# Nanobody design against a Streptomyces acyl carrier protein

The target is an acyl carrier protein from an unclassified Streptomyces.

Target sequence: MSEPAVSVIDGVLEEVATSFGLASVSIDDSFVDLRVNSVAVLRLMAALEKRFDIPLDLVDLFQAQAVDDLVELVTSSLDQRNGE

Starting nanobody (numbered sequentially, like the target): QVQLQESGGGLVQAGGSLTLSCAVSGLIFSIRRLGWFRQAPGKEREFVAAISWTVSTTYYTDSVKGRFTISRDNAKNTVFLQMNSLKPEDTAVYYCAAAEKSILLKYFGPDSVDYWGQGTQVTVSS

Predicted starting complex, target first:
Amino acid sequence: MSEPAVSVIDGVLEEVATSFGLASVSIDDSFVDLRVNSVAVLRLMAALEKRFDIPLDLVDLFQAQAVDDLVELVTSSLDQRNGE
Amino acid sequence: QVQLQESGGGLVQAGGSLTLSCAVSGLIFSIRRLGWFRQAPGKEREFVAAISWTVSTTYYTDSVKGRFTISRDNAKNTVFLQMNSLKPEDTAVYYCAAAEKSILLKYFGPDSVDYWGQGTQVTVSS
């Protein structure tokens, strides 16, 4: 009974936490300091692409300012995959 | 706090093209989403297109997909709407719109808009 957007939010939070070794992550958390770790960013991109079966653009991950930008990226890629 | 100024509207024949611009000024760093709405005579203001101010995501209403392209130039604090293959039903006042909240682009609607521009008229003649 979860909506697709809620499932996307939870999945993104989990993959950010895992890729950066964080105990927890909030959608409003800044990504600016996290994205300095380029190895973790590459790991995150691969994890999101695998989890959601989507392509992402690495430039977008380095331009994201908050975790919610990652939710927007995943949502947009899912919509494009599904013909929206 | 944030000002939006549209330009580029005008009269164009069906099948033609126009580029609308929206200059953003004021507390620009508070803006997360920008977009375009339009209002035809006797109709409610409707969503046309939206863009994230940070990442490269865009979203379009179905009737403009493949014909309109929204883009931005953050160095110039400007959002654009390239309108190709224009139809008489595209005739409307076009409004630039901005939101401070992080809203998924596909849910960007009039009630989520924090700032509106003054509007620019686009008239497509047959």
């Amino acid at each position: 009974m979860s909506e697709p957007a809620v499932s996307v939010i939870d999945g993104v939070l989990e993959e950010v936490a895992t890729s950066f070794g964080l105990a927890s992550v909030s959608i409003d958390d800044s990504f600016v300091d996290l994205r300095v770790n380029s190895v973790a960013v590459l790991r995150l991109m691969a994890a999101l692409e695998k989890r959601f079966d989507i392509p992402l653009d690495l430039v977008d991950l380095f331009q994201a300012q908050a975790v919610d930008d990652l939710v927007e990226l995943v949502t947009s890629s899912l919509d494009q995959r599904n013909g929206e | 706090q944030v000002q939006l100024q549209e330009s580029g509207g005008g009269l164009v024949q069906a099948g033609g093209s126009l580029t609308l611009s929206c200059a953003v000024s004021g507390l620009i760093f508070s803006i997360r989403r920008l977009g375009w709405f339009r209002q035809a005579p006797g109709k409610e203001r409707e969503f046309v297109a939206a863009i994230s101010w940070t990442v490269s995501t865009t979203y379009y209403t179905d009737s403009v997909k493949g014909r309109f392209t929204i883009s931005r130039d953050n160095a110039k604090n400007t959002v654009f709407l390239q309108m190709n293959s224009l139809k008489p039903e595209d005739t409307a006042v076009y409004y630039c719109a901005a939101a401070e909240k992080s809203i998924l682009l596909k849910y960007f609607g009039p009630d989520s808009v924090d700032y509106w521009g003054q509007g620019t008229q686009v008239t497509v003649s047959s």

All structures and binding outcomes here are predictions, with no experimental measurement behind them.

## 1. S56D/L104N/L105F

In the starting design, which serves as the reference, CDR2 residue Ser56 hydrogen-bonds to target Asp60. In CDR3, Leu104 rests against target Glu72 and Thr75, while Leu105 meets Glu72 through packing and a backbone hydrogen bond.

By the model, this candidate is far less likely to bind, and it has no reliable placement on the target. An aspartate facing target Asp60 could be repelled, but any of the three mutations may be responsible.

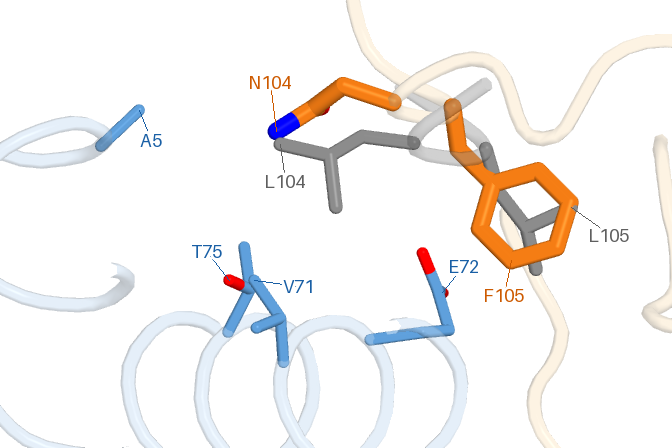
L104N/L105F overlaid on the reference pose near target Val71, Glu72 and Thr75, with old side chains gray, new ones orange and target residues blue. Dashes in these pictures mark polar contacts in a single prediction; the text goes by what most predictions agree on, which may be fewer bonds.

## 2. R33N/S56T/K106G

The nanobody's Arg33, in CDR1, forms a salt bridge with target Asp69, and Lys106, in CDR3, forms one with target Asp79. Ser56 hydrogen-bonds to target Asp60.

Predicted binding becomes much less likely, with no dependable pose. Threonine keeps a hydroxyl, so removing positive charges from an acidic site is the more obvious suspect, though the effects cannot be separated.

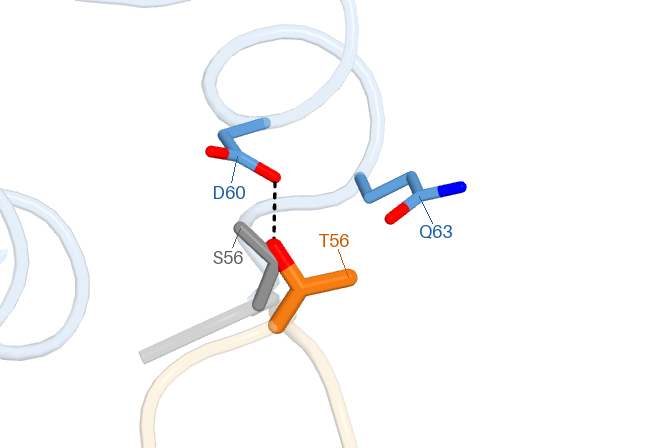
S56T beside target Asp60 and Gln63.

## 3. L105F

Leu105, which lies against target Glu72 and makes a backbone hydrogen bond to it, now changes alone.

The model rates the candidate far less likely to bind and cannot place it with confidence. Phenylalanine has the same backbone groups, so its larger, rigid side chain probably fits poorly. This mutation could by itself account for the result of candidate 1.

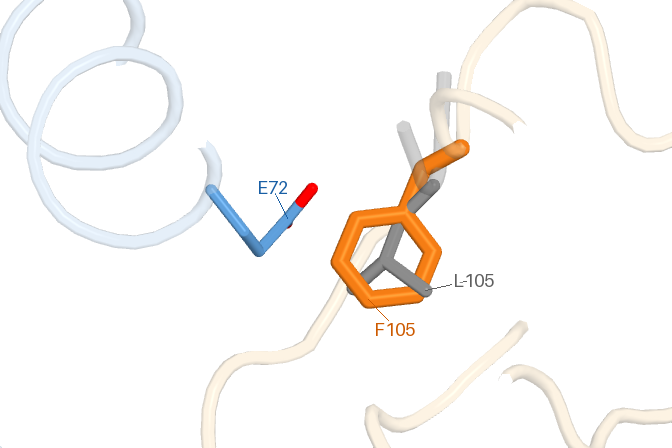
L105F overlaid on the reference pose at target Glu72.

## 4. I103F

Ile103, in CDR3, only grazes target Glu72.

With phenylalanine here, the nanobody is less likely to bind, by the model, and its pose is uncertain. So faint a contact does not explain the drop; the ring may disturb the loop itself.

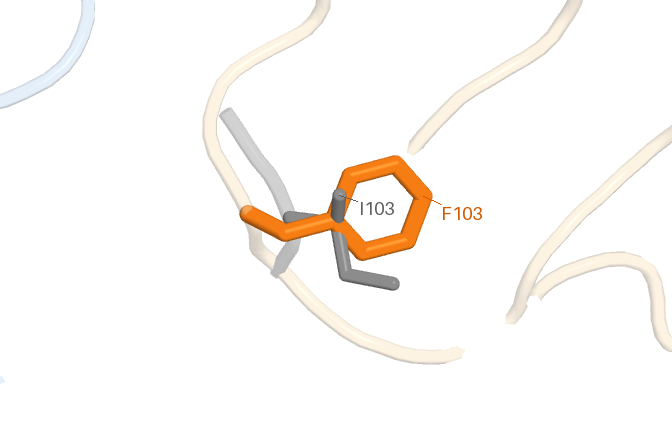
I103F overlaid on the reference pose, with no target residue near enough to draw.

## 5. L104M

The nanobody's Leu104 sits against Glu72 and Thr75 on a target helix.

Methionine makes predicted binding far less likely, and no convincing complex forms. Both residues are hydrophobic and similar in size, which suggests that a branched shape suits this spot better than a flexible, unbranched chain.

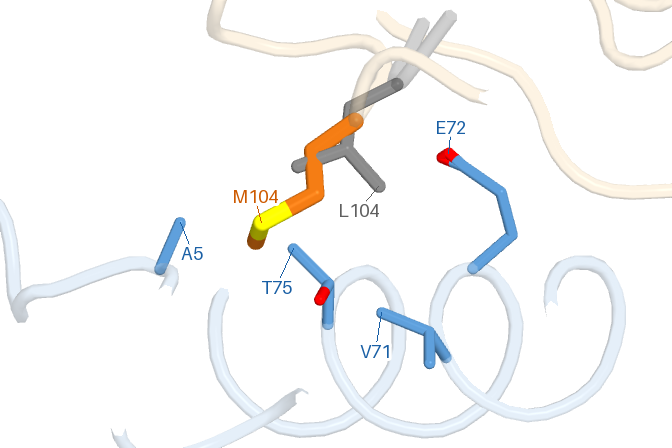
L104M among target Ala5, Val71, Glu72 and Thr75.

## 6. T54A

Thr54, in CDR2, leans on target Gln65 and hydrogen-bonds to target Asp69.

This candidate is more likely to bind, by the model, and becomes the reference. Ala54 still touches target Gln65 but gives up the hydrogen bond. The contacts do not explain the gain, although a smaller side chain may let the loop settle more easily.

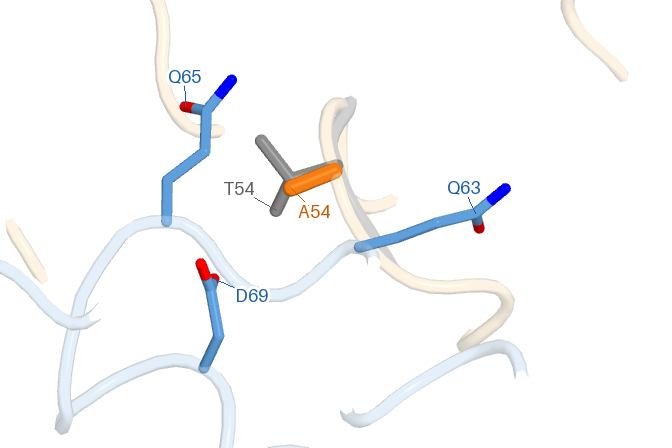
T54A near target Gln63, Gln65 and Asp69.

## 7. S102N/L105F/K106W

All three positions lie in CDR3. In the new reference, Ser102 hydrogen-bonds to target Asp28 and Asp68 and also packs against Asp68. Leu105 holds target Glu72, and Lys106 pairs with target Asp79.

The modelled likelihood of binding falls sharply, leaving no trustworthy pose. L105F has already had this effect alone, so the result says little about the other two mutations.

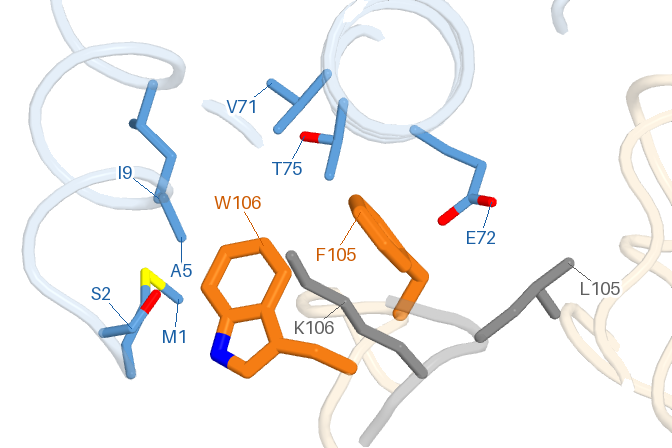
L105F/K106W overlaid on the reference pose near target Met1, Ser2, Glu72 and Thr75.

## 8. K106W

This candidate changes only Lys106, the salt-bridge partner of target Asp79.

It is far less likely to bind, by the model, and has no well-defined position on the target. Tryptophan cannot make the salt bridge, and with the surrounding nanobody residues as they are, it apparently gains nothing to offset that loss.

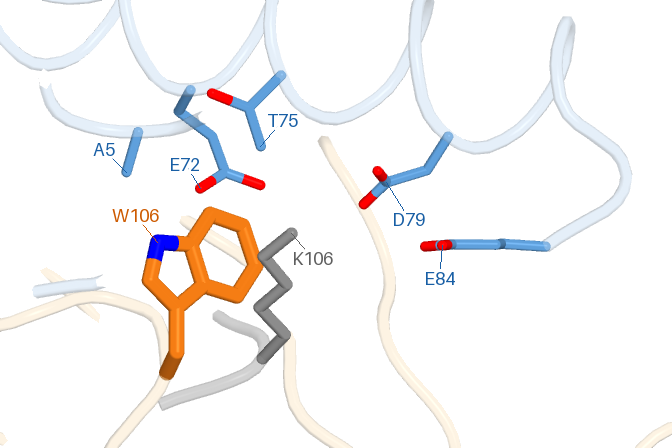
K106W overlaid on the reference pose near target Glu72, Thr75 and Asp79.

## 9. L105F

The mutation from candidate 3 is now made alongside Ala54. Leu105 still has its packing and backbone hydrogen bond with target Glu72.

Again the model finds binding much less likely and offers no reliable pose. The change in CDR2 does not seem to make room for a ring here.

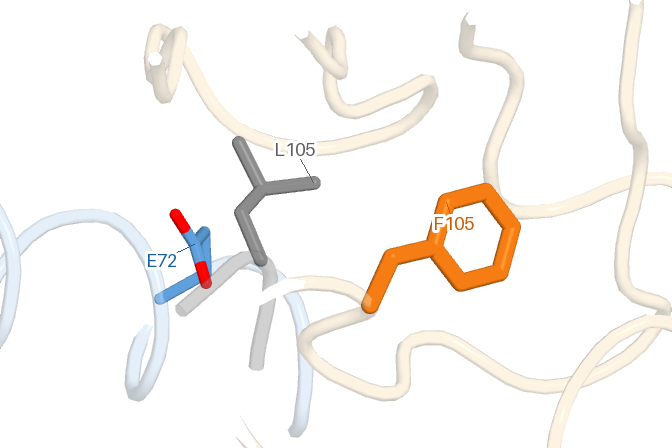
L105F overlaid on the reference pose beside target Glu72.

## 10. S52N/V55E/T57S

In CDR2, Ser52 just brushes target Glu72, and Val55 nestles among target Asp60, Ala64, Asp69 and Leu73. Thr57 hydrogen-bonds to target Glu72 and packs against Glu72, Leu73 and Ser76.

The combination is far less likely to bind, by the model, and cannot be placed confidently. V55E is a plausible cause, since it would put a negative charge between target aspartates and against nonpolar side chains. Serine at 57 also offers less packing surface, but no mutation is isolated.

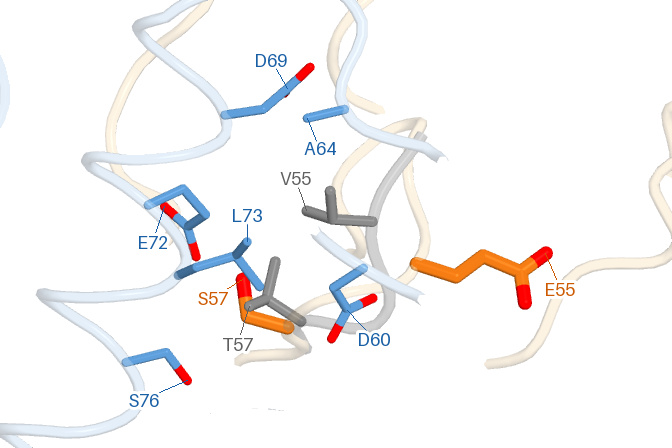
V55E/T57S overlaid on the reference pose near target Asp60, Ala64, Asp69, Glu72 and Leu73.

## 11. L104I

In the reference, Leu104 contacts target Val71, Glu72 and Thr75.

The candidate is about as likely to bind, by the model, so leucine stays. Ile104 keeps those contacts and also reaches target Pro4. Set beside the methionine result, this suggests that the site accepts a compact, branched hydrophobic residue.

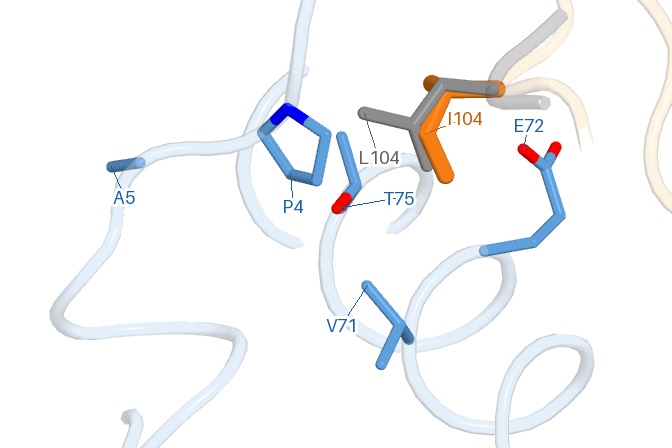
L104I among target Pro4, Val71, Glu72 and Thr75.

## 12. S52N/S102N/K106W

The nanobody's Ser52 makes only marginal contact with target Glu72. Ser102 hydrogen-bonds to target Asp28 and Asp68, and Lys106 pairs with target Asp79.

Together, these mutations make the nanobody more likely to bind, by the model, and all three carry into the new reference.

Asn52 hydrogen-bonds to target Asp69 and Glu72. Asn102 bonds to the backbone of target Asp28 and stays against Asp68. Trp106 trades the salt bridge for broad packing across the target's N-terminus, Met1 to Pro4, as well as Glu72 and Thr75. Elsewhere, Arg33 gains a salt bridge to target Glu72, Tyr59 reaches target Met1, and Leu104 exchanges target Thr75 for Asp68.

Since K106W alone lowers the prediction, one or both asparagines may support a shifted fit that accommodates the tryptophan. No single mutation can take the credit.

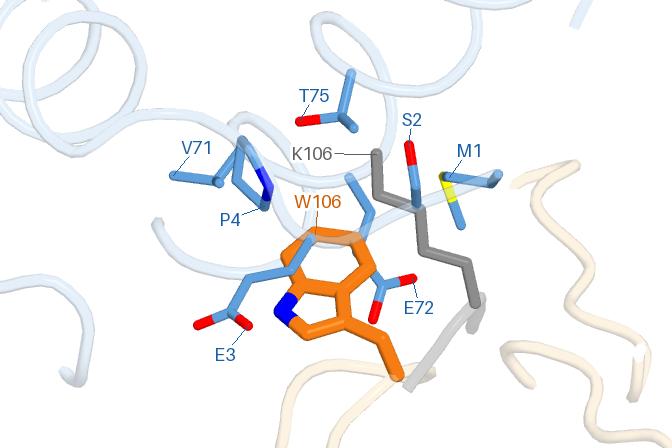
K106W with target Met1, Ser2, Glu3, Pro4, Glu72 and Thr75.

## 13. T57I

Thr57 now lies against target Met1, Glu72 and Leu73, and hydrogen-bonds to Glu72.

Isoleucine leaves the design far less likely to bind, by the model. It keeps the packing but loses the hydrogen bond. Nearby, Val55 loses contact with target Asp60 and Asp69, and Ser56 loses its backbone hydrogen bond to target Asp60. Threonine's hydroxyl and modest size probably help seat the whole CDR2 loop.

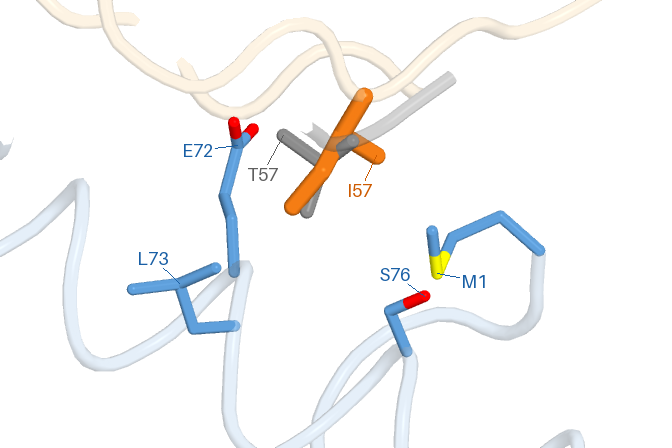
T57I beside target Met1, Glu72, Leu73 and Ser76.

## 14. R33Y/T57R/L105I

The reference's Arg33 forms salt bridges with target Asp68, Asp69 and Glu72. Thr57 and Leu105 each touch target Met1 and hydrogen-bond to Glu72, Leu105 through its backbone.

Binding is predicted to be far less likely, and the pose is unresolved. Tyrosine removes a central positive charge, arginine may crowd position 57, and isoleucine branches closer to the backbone than leucine. Any of these could contribute.

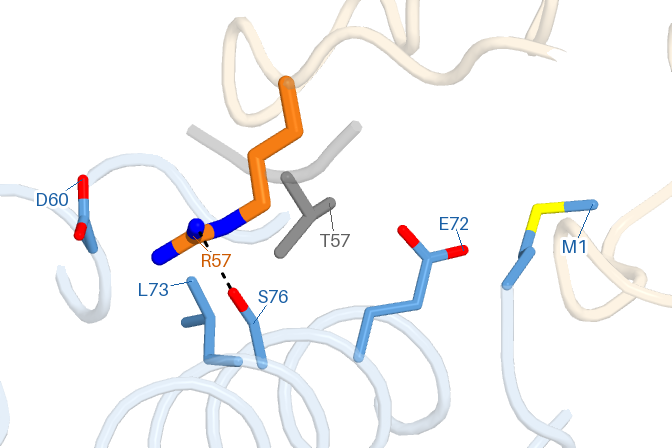
T57R near target Met1, Asp60, Glu72, Leu73 and Ser76.

## 15. R32E/R33N/L104N

In CDR1, Arg32 and Arg33 both pair with target Asp68 and Asp69, and Arg33 also reaches Glu72. Leu104 fits among target Ile27, Asp68, Val71 and Glu72.

The model makes this candidate far less likely to bind, with no credible docked position. CDR1 would present a negative charge to an acidic patch, while a polar amide would face target Ile27 and Val71. Both look unfavorable, though their shares are unknown.

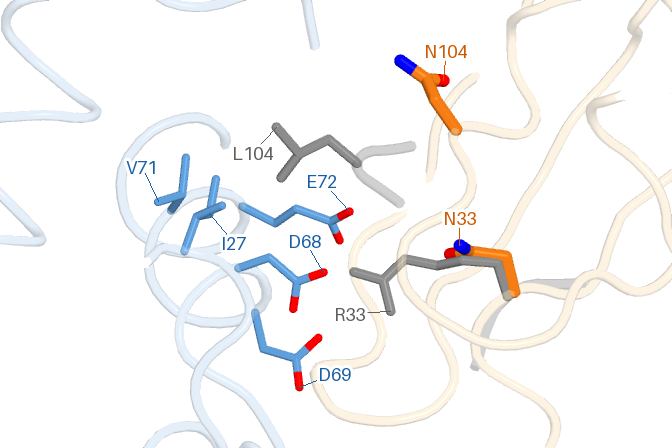
R33N/L104N overlaid on the reference pose near target Ile27, Asp68, Asp69, Val71 and Glu72.

## 16. L104F

Leu104 changes alone, in its niche among target Ile27, Asp68, Val71 and Glu72.

A large drop in the predicted likelihood of binding follows. Phe104 makes no lasting contact with the target, Asn102 loses its bond to the backbone of target Asp28, and Trp106 no longer touches target Ser2. The ring is probably too bulky and unsettles the neighboring stretch of CDR3.

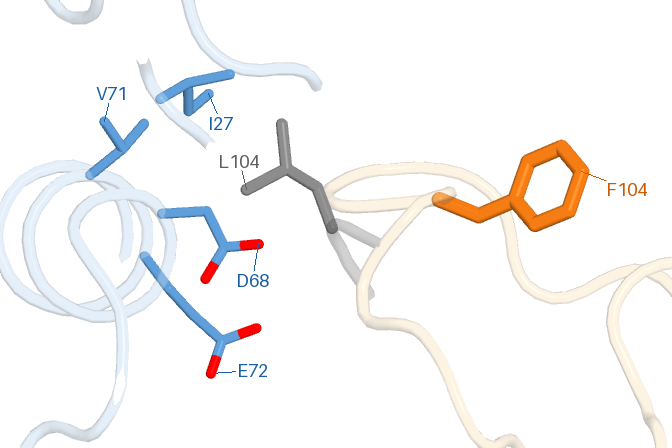
L104F beside target Ile27, Asp68, Val71 and Glu72.

## The final design

The best design is candidate 12, which carries S52N/T54A/S102N/K106W. By the model, it is far more likely to bind than the starting nanobody, with moderate confidence in the interface.

Final sequence: QVQLQESGGGLVQAGGSLTLSCAVSGLIFSIRRLGWFRQAPGKEREFVAAINWAVSTTYYTDSVKGRFTISRDNAKNTVFLQMNSLKPEDTAVYYCAAAEKNILLWYFGPDSVDYWGQGTQVTVSS

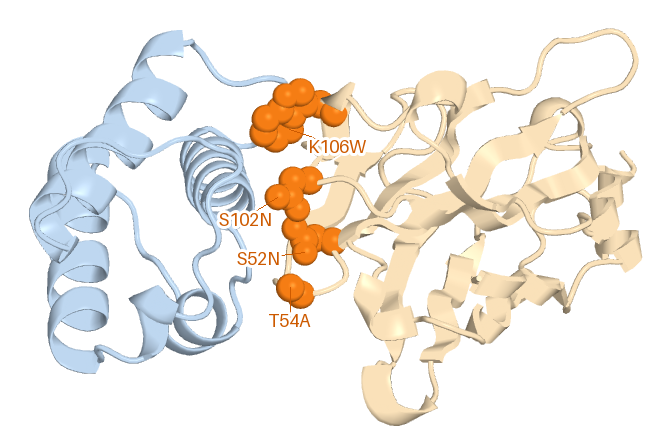
The final complex, with the target pale blue, the nanobody pale orange and side chains that differ from the start as orange spheres.

## What this target wants from a binder

The predictions favor positive charges and hydrogen-bond donors facing the target's acidic cluster of Asp68, Asp69 and Glu72. The nanobody supplies these through Arg32, Arg33, Asn52 and Thr57, and through the backbone at 103 and 105. The rest of the CDR2 contact uses small side chains: Ala54 at target Gln65, Val55 by target Ala64 and Leu73, and Ser56 at target Asp60.

In CDR3, the model prefers leucine at 105 and a branched aliphatic residue at 104, near target Val71. Trp106 covers the target's N-terminus, with Tyr107 alongside at target Glu3, but the tryptophan is favored only in the design that also has Asn52 and Asn102.

The predictions argue against phenylalanine at nanobody positions 103 to 105, methionine at 104 and isoleucine at 57. They also discourage removing the CDR1 arginines or adding acidic residues at 32, 55 or 56, although that evidence comes only from combined mutations.